Designing an antibody Fv against a NIPSNAP domain-containing protein

The target is a NIPSNAP domain-containing protein from Terrabacteria group bacterium ANGP1. Its site is mostly helical, with neighboring strands and loops. All structures here are modeled, and every effect on binding is a prediction rather than a measurement.

Target sequence: MILVHQRYFAQPGLRDRVLDTRIEASRRLGELGVPRGRIWVPVGGEPGIDPAGLPDVIWECTYPDLAERERARAFQEGDQAFAAIRARQGTQLARWVREHYRLVE

Starting Fv: VH: EVQLVQSGAEVKKPGESLRISCKGSGYTTDDSLVSWVRQMPGKGLEWMGRIDLEYSAKNYSPSFQGHVTLSADKSISTAYLQWSSLKASDTAIYYCAREQYEGKKWLISWGQGTLVTVSS VL: DIQMTQSPSSLSASVGDRVTITCRASQSDDGILNWYQQKPGKAPKLLIYAISTLQSGVPSRFSGRLSGTDFTLTISSLQPEDFATYYCQQDYFTGVTFGQGTKVEIK

Co-folded model of the target and the binder:
């Protein structure tokens, strides 16, 4: 099982825009018939934790294997509506990180 | 079809400020993104940055970050590209390109270009 | 930051020739790859969206394809109006990058 984990860091004042746009992106994934994933927002950090390491929004999704992950990605990259949503999201981000993990149990 | 009209050619000296504009016809949709693209004489296309007309959210190419400012006035469907201090190396044609999603299709329109000449 | 390596930088061809232009992105995981045509003194014109989708009004002699890590634009039978400069462009959601261009000239 493959986990894709994306951390979004908003530009100043744009956290709500990043969240709304990510929700819109996940809705479009559902319309394409590919996994939507889940969206998370922080509920707070502990004192002394590096604030630069805390994302404003997380999107994550699991896939049975790498082949299914690549198939879903190809559908996303071929879709004009999804591309437009992603371009708009790009104007809202300071940075973002994508990570891939394998389930060990 | 959306038409983009850019402001006229400019002749400037180094150190001067400048703002050029890109206006969409008919006050078209609010979910538009405008990119600015530089083309230096005899050179290729260079993406400078992109702005969301609705919220004025923007991102810049690293090569242009801090050198230019993107802004917008959604009430008149207009995007702006601005320099606080021009350099001779800013001599180029500047294009705007407007991207929008309409009727489940992505559309792109280009302005005619604005020639900026910066010389002593 | 995504970089695009486009080849060749120029080529000479005759009317009726098959022409192929190649573009390689430094990253393959995201973004939409487009192809633009630009004639002297004119704004760029979108030919192909998302690797292989022809824009409305673009002749069928233009085609785009991905093979491995290489994106290609092919003109199957070059016409007089096709002598121009061609750019690949990758639109990655936090940025946009153009290839350096390929000038197609009359032989």
């Amino acid at each position: 099982m493959i986990l894709v984990h994306q951390r979004y860091f908003a530009q100043p004042g744009l956290r709500d825009r990043v969240l709304d746009t990510r929700i819109e992106a996940s809705r479009r994934l559902g319309e394409l018939g590919v996994p939507r994933g889940r969206i998370w927002v922080p509920v707070g950090g502990e004192p002394g934790i590096d604030p630069a390491g805390l994302p404003d929004v997380i999107w994550e999704c699991t896939y049975p294997d790498l082949a299914e992950r690549e198939r879903a990605r190809a559908f996303q990259e071929g879709d004009q509506a999804f591309a437009a949503i992603r371009a708009r999201q790009g104007t809202q981000l300071a940075r973002w990180v994508r990570e891939h993990y394998r389930l060990v149990e | 079809e959306v038409q983009l009209v850019q402001s006229g050619a400019e002749v400037k000296k180094p150190g001067e400020s400048l703002r050029i504009s890109c206006k969409g016809s008919g006050y078209t949709t609010d979910d538009s993104l405008v990119s600015w693209v530089r083309q230096m004489p005899g050179k290729g296309l260079e993406w400078m940055g992109r702005i969301d007309l609705e919220y004025s959210a923007k991102n810049y190419s690293p090569s242009f970050q801090g050198h230019v400012t993107l802004s917008a006035d959604k009430s008149i469907s207009t995007a702006y590209l601005q320099w606080s201090s021009l350099k001779a190396s800013d001599t180029a044609i500047y294009y705007c390109a407007r991207e929008q999603y309409e009727g489940k299709k992505w559309l792109i329109s280009w302005g005619q270009g604005t020639l900026v000449t910066v010389s002593s | 930051d995504i970089q695009m390596t486009q080849s060749p930088s120029s080529l000479s061809a005759s009317v009726g020739d098959r022409v192929t232009i190649t573009c390689r992105a430094s990253q393959s995981d995201d973004g939409i790859l487009n192809w633009y045509q630009q004639k002297p003194g004119k704004a760029p014109k979108l030919l192909i969206y998302a690797i292989s989708t022809l824009q409305s009004g673009v002749p069928s002699r233009f085609s785009g394809r991905l093979s491995g890590t290489d994106f290609t634009l092919t003109i199957s039978s070059l016409q007089p109006e096709d002598f121009a400069t061609y750019y690949c462009q990758q639109d990655y959601f936090t940025g946009v990058t153009f290839g350096q261009g390929t000038k197609v000239e009359i032989k």

H: and L: mark the binder's heavy and light chains; unprefixed residues are the target's. Numbering is sequential along each chain. Each mutant is compared with the parent sequence, the best design up to that point.

Provided L:T94L is present, the binder's hold is predicted to tighten. L:Thr94, in CDR-L3, packs against Leu93; leucine keeps that contact and also reaches Trp96. A longer nonpolar side chain seems to suit this hydrophobic patch, and the mutation joins the parent sequence.

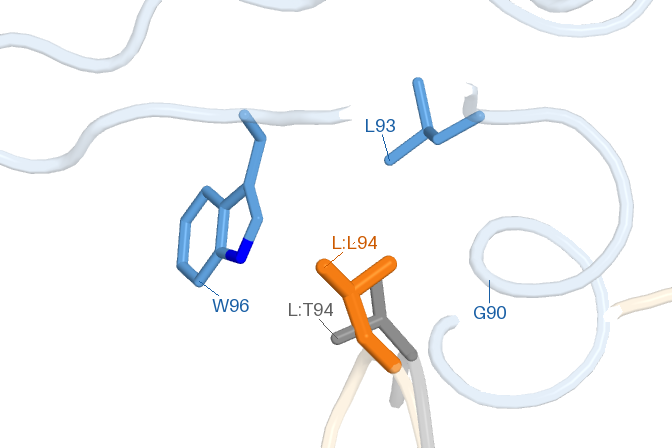
L:T94L beside Gly90, Leu93 and Trp96, with the old side chain gray, the new one orange and target residues blue. Each close-up shows one of several predicted models, with close polar atoms joined by dashes; the text follows the consensus of the predictions, so the two can differ.

The takeaway for H:W106Y+L:F93G is that predicted binding deteriorates sharply. In the parent, H:Trp106 in CDR-H3 rests on Gln80, while L:Phe93 in CDR-L3 contacts Tyr8, Arg86, Gln89, Leu93 and Trp96. The mutant cannot be placed reliably. Glycine strips away a well-surrounded ring, but either mutation could be responsible.

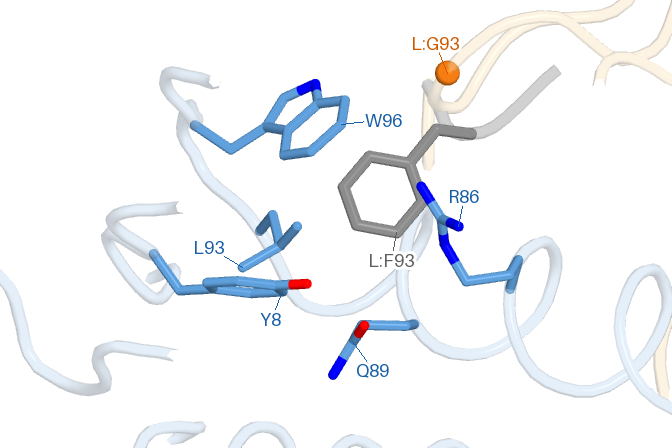
L:F93G laid onto the parent's pose, near Tyr8, Arg86, Gln89, Leu93 and Trp96.

The H:Y101D+L:D29T mutant is modeled to engage the target far less strongly than the parent. H:Tyr101 in CDR-H3 covers Ala81 and Ala84, whereas aspartate finds no lasting contact. Either residue at L:29 only grazes Arg73 and Glu77. The H:Asp31 salt bridge to Arg88 also disappears. Replacing a ring with a charge beside alanines is the likelier cause, though it is not isolated.

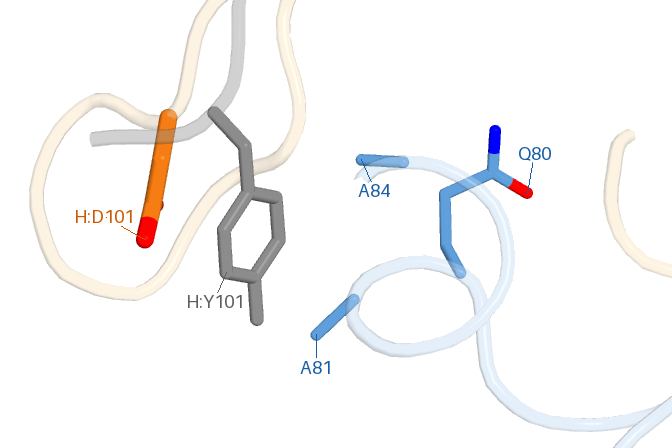
H:Y101D with Gln80, Ala81 and Ala84.

With H:L33T in place, the binder appears to fall far short of the parent in the model. H:Leu33 in CDR-H1 packs on Ala87 and Arg88; threonine keeps only Arg88. The shorter, beta-branched side chain probably cannot span both, and new packing between H:Asp52 and Arg88 does not compensate.

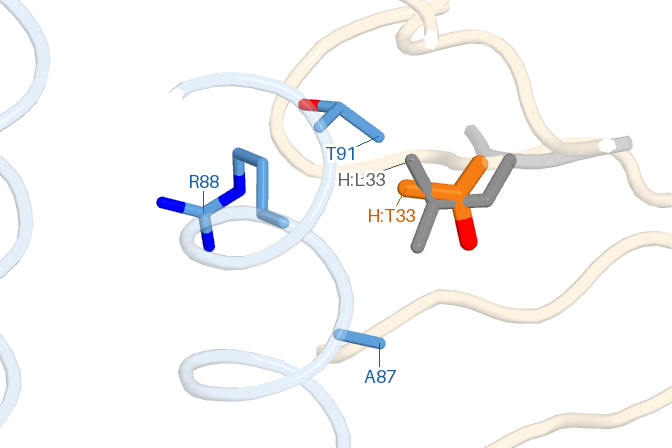
H:L33T with Ala87, Arg88 and Thr91.

As a result of H:A57Q+H:K58T, computed affinity drops steeply. In CDR-H2, H:Ala57 sits against Thr91, but glutamine contacts Leu14 instead. H:Thr58 retains the backbone hydrogen bond to Gln11 while losing the main-chain pairing with Thr91, and L:Phe93 leaves Gln89. Together the mutations seem to unseat the loop from Thr91.

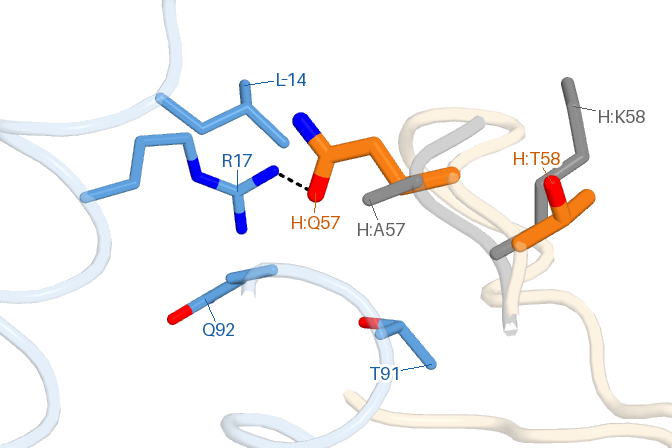
H:A57Q+H:K58T with Leu14, Arg17, Thr91 and Gln92.

According to the structural model, H:R50L greatly decreases binding. H:Arg50 in CDR-H2 packs on Thr91, and with leucine no dependable pose emerges. Arginine's reach or its support of nearby loops may matter, but that contact alone hardly explains the loss.

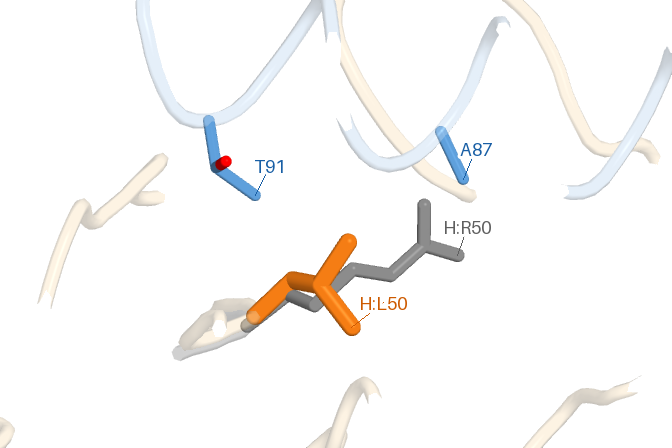
H:R50L with Ala87 and Thr91.

Provided H:D31I is present, the hold on the target is expected to tighten. H:Asp31 in CDR-H1 forms a salt bridge with Arg88; isoleucine instead packs on Ala84, Ile85 and Arg88. H:Asp52 takes over the salt bridge, H:Tyr55 gains packing on Arg88, and L:Ile32 meets Glu77. The binder apparently covers more nonpolar helix surface while still pairing the charge. This mutation is carried forward.

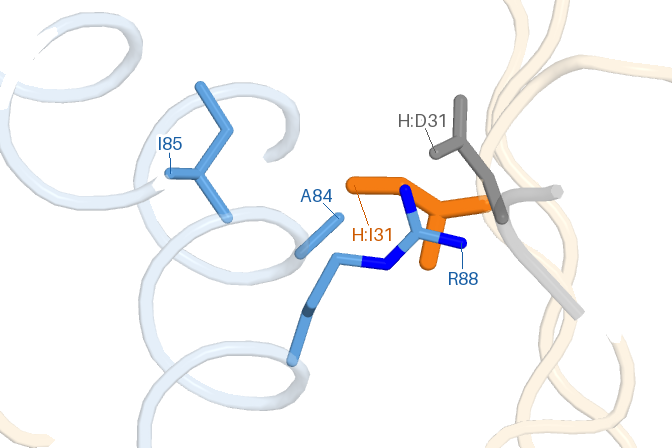
H:D31I with Ala84, Ile85 and Arg88.

For H:Y55D+L:Y92D, the takeaway is a steep decline in predicted binding. H:Tyr55 in CDR-H2 packs against Arg17 and Arg88, and aspartate trades this for a salt bridge to Arg17. L:Tyr92 has no regular target contact, and its replacement just brushes Trp96. The L:Asp30–Arg73 salt bridge and L:Phe93–Tyr8 packing are lost. The new charge pair does not rescue the combination.

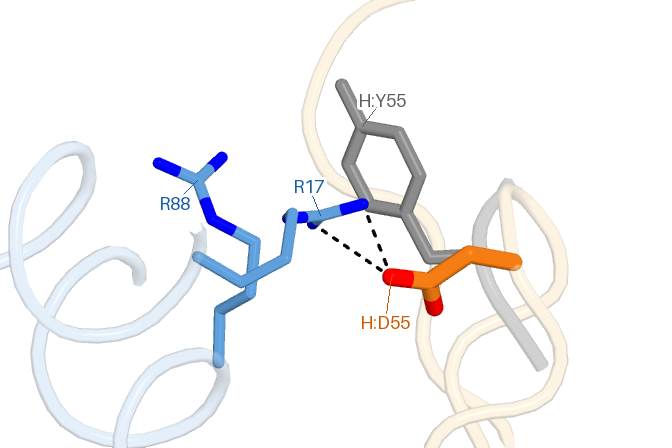
H:Y55D with Arg17 and Arg88.

The H:A57S+L:F93Q mutant is predicted to engage the target much less strongly than the parent. H:Ala57 ordinarily touches Thr91, and L:Phe93 nestles among Tyr8, Arg86, Gln89 and Trp96; the mutant has no trustworthy pose. Polar glutamine is plausibly a poor substitute among aromatic neighbors, though this pair alone cannot establish that.

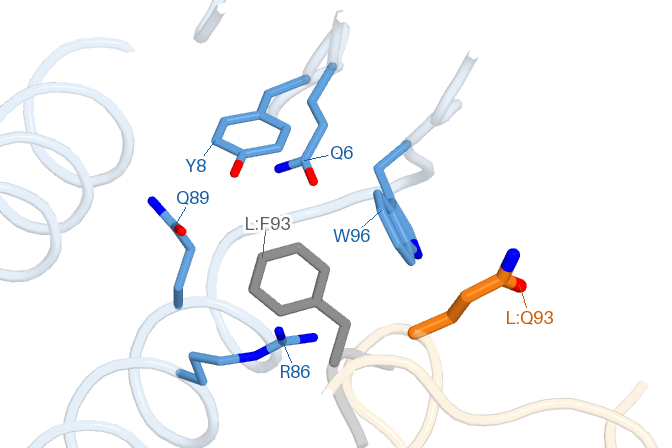
L:F93Q laid onto the parent's pose, near Gln6, Tyr8, Arg86, Gln89 and Trp96.

With H:Y101L in place, the modeled binder appears to underperform the parent badly. Tyrosine lies over Ala81 and Ala84, while the leucine mutant's placement is uncertain. Taken with the aspartate mutant, this suggests that the position needs tyrosine's broad shape, beyond simple hydrophobicity.

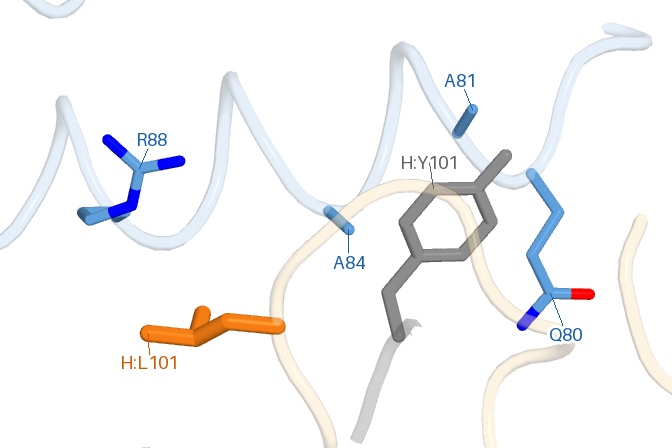
H:Y101L with Gln80, Ala81, Ala84 and Arg88.

As a result of H:W106Y, predicted affinity falls sharply. In this parent H:Trp106 both packs on and hydrogen-bonds to Gln80; tyrosine only packs. The H:Tyr55–Arg88 contact and L:Asp30–Arg73 salt bridge also vanish, hinting at a wider shift. The earlier H:W106Y+L:F93G result therefore cannot be pinned on glycine alone.

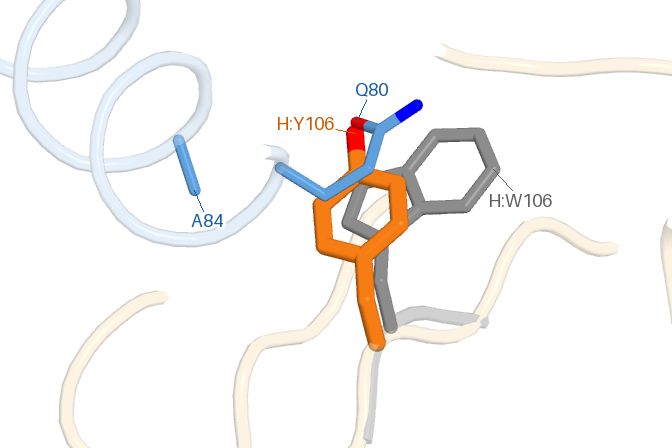
H:W106Y with Gln80 and Ala84.

According to the model, H:L107S+L:I32T increases binding. Neither residue at H:107 in CDR-H3 contacts the target consistently. In CDR-L1, L:Ile32 packs on Glu77 and Ala83; threonine keeps Ala83 and hydrogen-bonds to the Glu77 backbone, while L:Ile51 gains packing on Glu77. The hydroxyl offers a plausible explanation, but an indirect contribution from H:Ser107 remains possible. Both mutations enter the parent sequence.

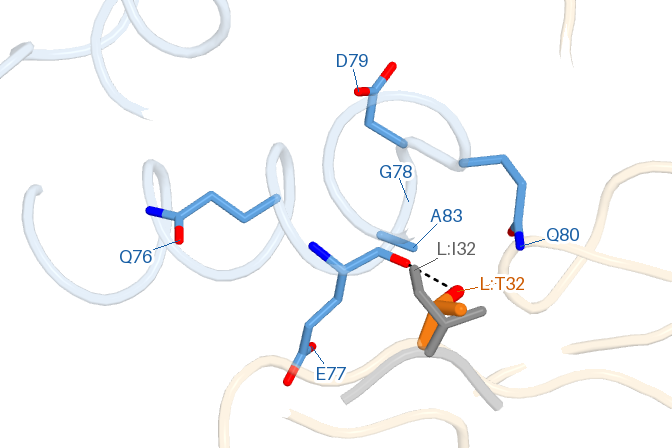
L:I32T with Gln76, Glu77, Gly78, Asp79, Gln80 and Ala83.

Provided H:A57V+H:N59L is present, the binder's hold is predicted to loosen. Valine adds Leu14 to alanine's Thr91 contact. H:Asn59 in CDR-H2 hydrogen-bonds to the Gly90 backbone and packs on Gly90 and Thr91; leucine keeps only Thr91. Backbone bonds from H:Lys58 to Thr91 and H:Asp30 to Arg88 also go. Added packing, including some on Ala84 and Gly90, apparently cannot repay these losses.

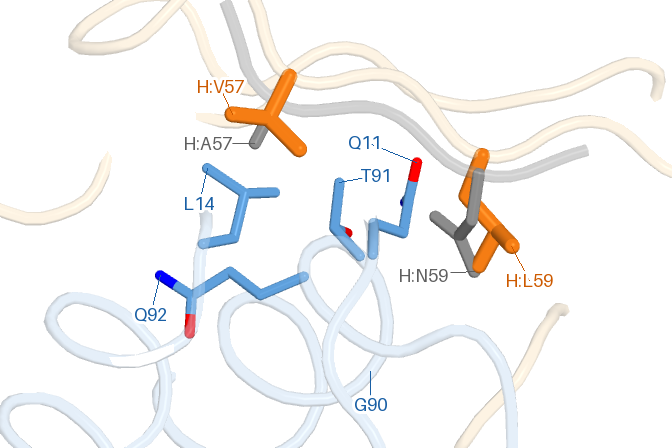
H:A57V+H:N59L with Gln11, Leu14, Gly90, Thr91 and Gln92.

The takeaway for H:L33I+L:L94F is weaker computed binding. Isoleucine, like threonine before it, keeps Arg88 but misses Ala87. Phenylalanine adds Arg95 to leucine's Leu93 and Trp96 contacts, and L:Asp29 gains a salt bridge to Arg98. However, H:Asn59 loses Gly90 and L:Phe93 loses Tyr8. Beta-branching at H:33 is suspect, although the larger ring could also displace its neighbors.

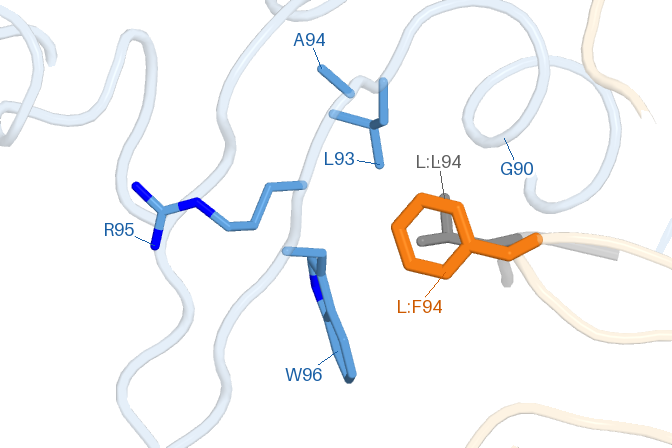
L:L94F with Gly90, Leu93, Ala94, Arg95 and Trp96.

The H:D52Q+H:K58N mutant is expected to engage the target less strongly than the parent. In CDR-H2, glutamine gives up the H:Asp52 salt bridge to Arg88 and packs on Thr91, while H:Asn58 preserves both of lysine's backbone bonds. H:Tyr55 gains a hydrogen bond to Gln92, but H:Ile31 leaves Ala84 and Ile85, and H:Asp30 loses its bond to Arg88. The missing charge is the likelier cause, perhaps because it helps seat CDR-H1.

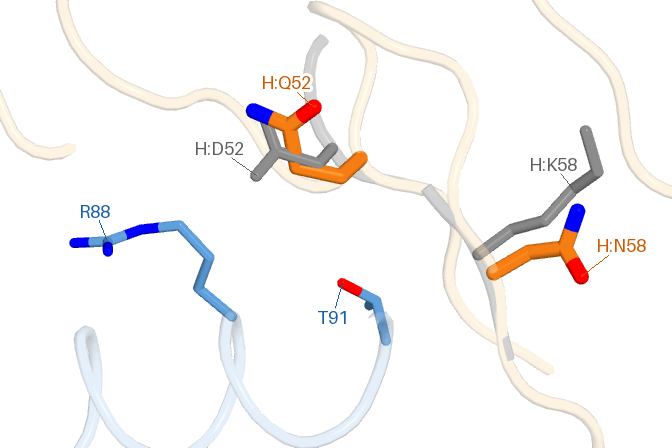
H:D52Q+H:K58N with Arg88 and Thr91.

With H:A57S in place, the binder appears to match the parent in predicted binding. Serine keeps alanine's packing on Thr91 and adds a hydrogen bond to it, while H:Tyr101 loses Ala84. The parent is retained. Since serine is tolerated here, L:F93Q probably drove the earlier H:A57S+L:F93Q loss.

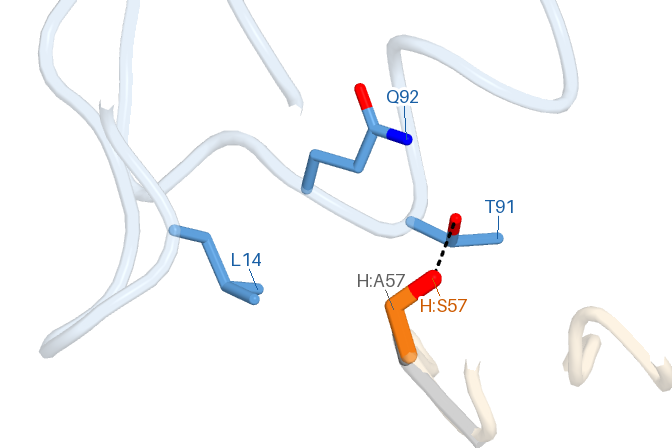
H:A57S with Leu14, Thr91 and Gln92.

As a result of H:W106T, modeled affinity decreases. Threonine still packs on Gln80, as tryptophan does, but L:Phe93 loses Leu93. Both replacements tried here disturb contacts elsewhere, so the indole may help position the binder as well as cover Gln80.

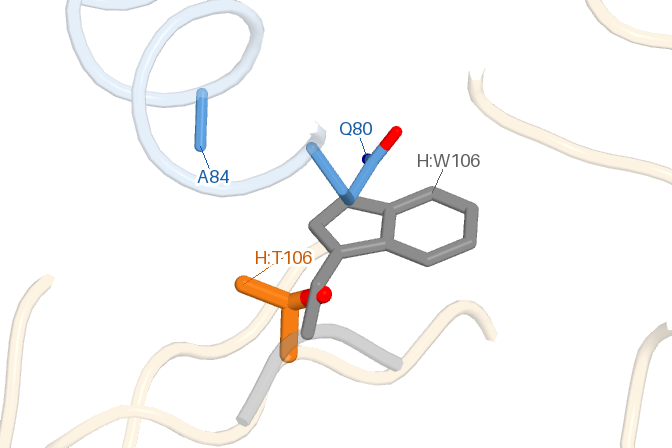
H:W106T with Gln80 and Ala84.

According to the structural model, L:A50L leaves binding about unchanged. L:Ala50 in CDR-L2 touches Gly78, whereas leucine reaches Gln80. Both the L:Thr32 hydrogen bond and the L:Ile51 packing at Glu77 are lost, so the exchange seems to cancel out. The parent stays.

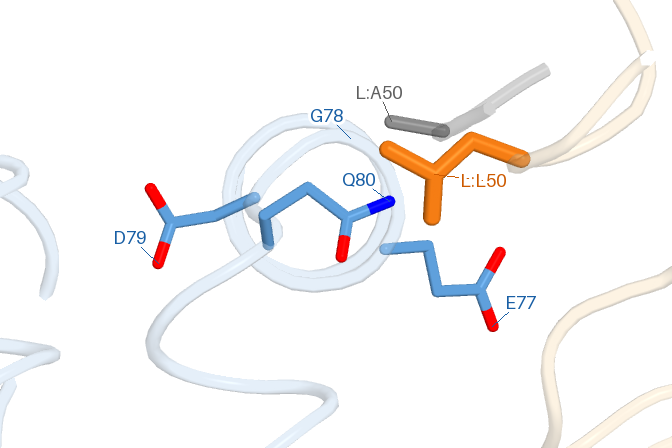
L:A50L with Glu77, Gly78, Asp79 and Gln80.

The best design carries H:D31I+H:L107S+L:I32T+L:T94L. It is predicted to bind far better than the starting Fv, and its interface is modeled with confidence.

Final Fv: VH: EVQLVQSGAEVKKPGESLRISCKGSGYTTDISLVSWVRQMPGKGLEWMGRIDLEYSAKNYSPSFQGHVTLSADKSISTAYLQWSSLKASDTAIYYCAREQYEGKKWSISWGQGTLVTVSS VL: DIQMTQSPSSLSASVGDRVTITCRASQSDDGTLNWYQQKPGKAPKLLIYAISTLQSGVPSRFSGRLSGTDFTLTISSLQPEDFATYYCQQDYFLGVTFGQGTKVEIK

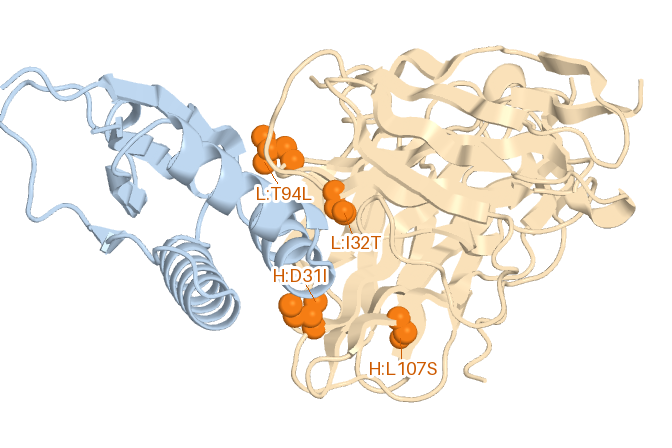
The final complex, with the target pale blue, the binder pale orange and side chains that differ from the start as orange spheres.

The predictions favor nonpolar coverage of the target helix from Gln80 to Arg88: tryptophan at H:106, tyrosine at H:101, isoleucine at H:31 and leucine at H:33. Around Arg88 they favor combining that packing with aspartate at H:52 and tyrosine at H:55. Near Gly90 and Thr91, the preferred arrangement has arginine at H:50, alanine or serine at H:57, an intact backbone pairing at H:58 and asparagine at H:59.

On the light chain, the models favor phenylalanine at L:93 and leucine at L:94 against Leu93 and Trp96. The best design also has threonine at L:32 bonding to the Glu77 backbone, introduced together with H:Ser107, and L:Asp30 pairing with Arg69, Arg73 and Arg98, though that aspartate is never varied. The predictions argue against replacing the interface aromatics, beta-branching at H:33, and trading CDR-H2's hydrogen bonds or salt bridge for extra packing.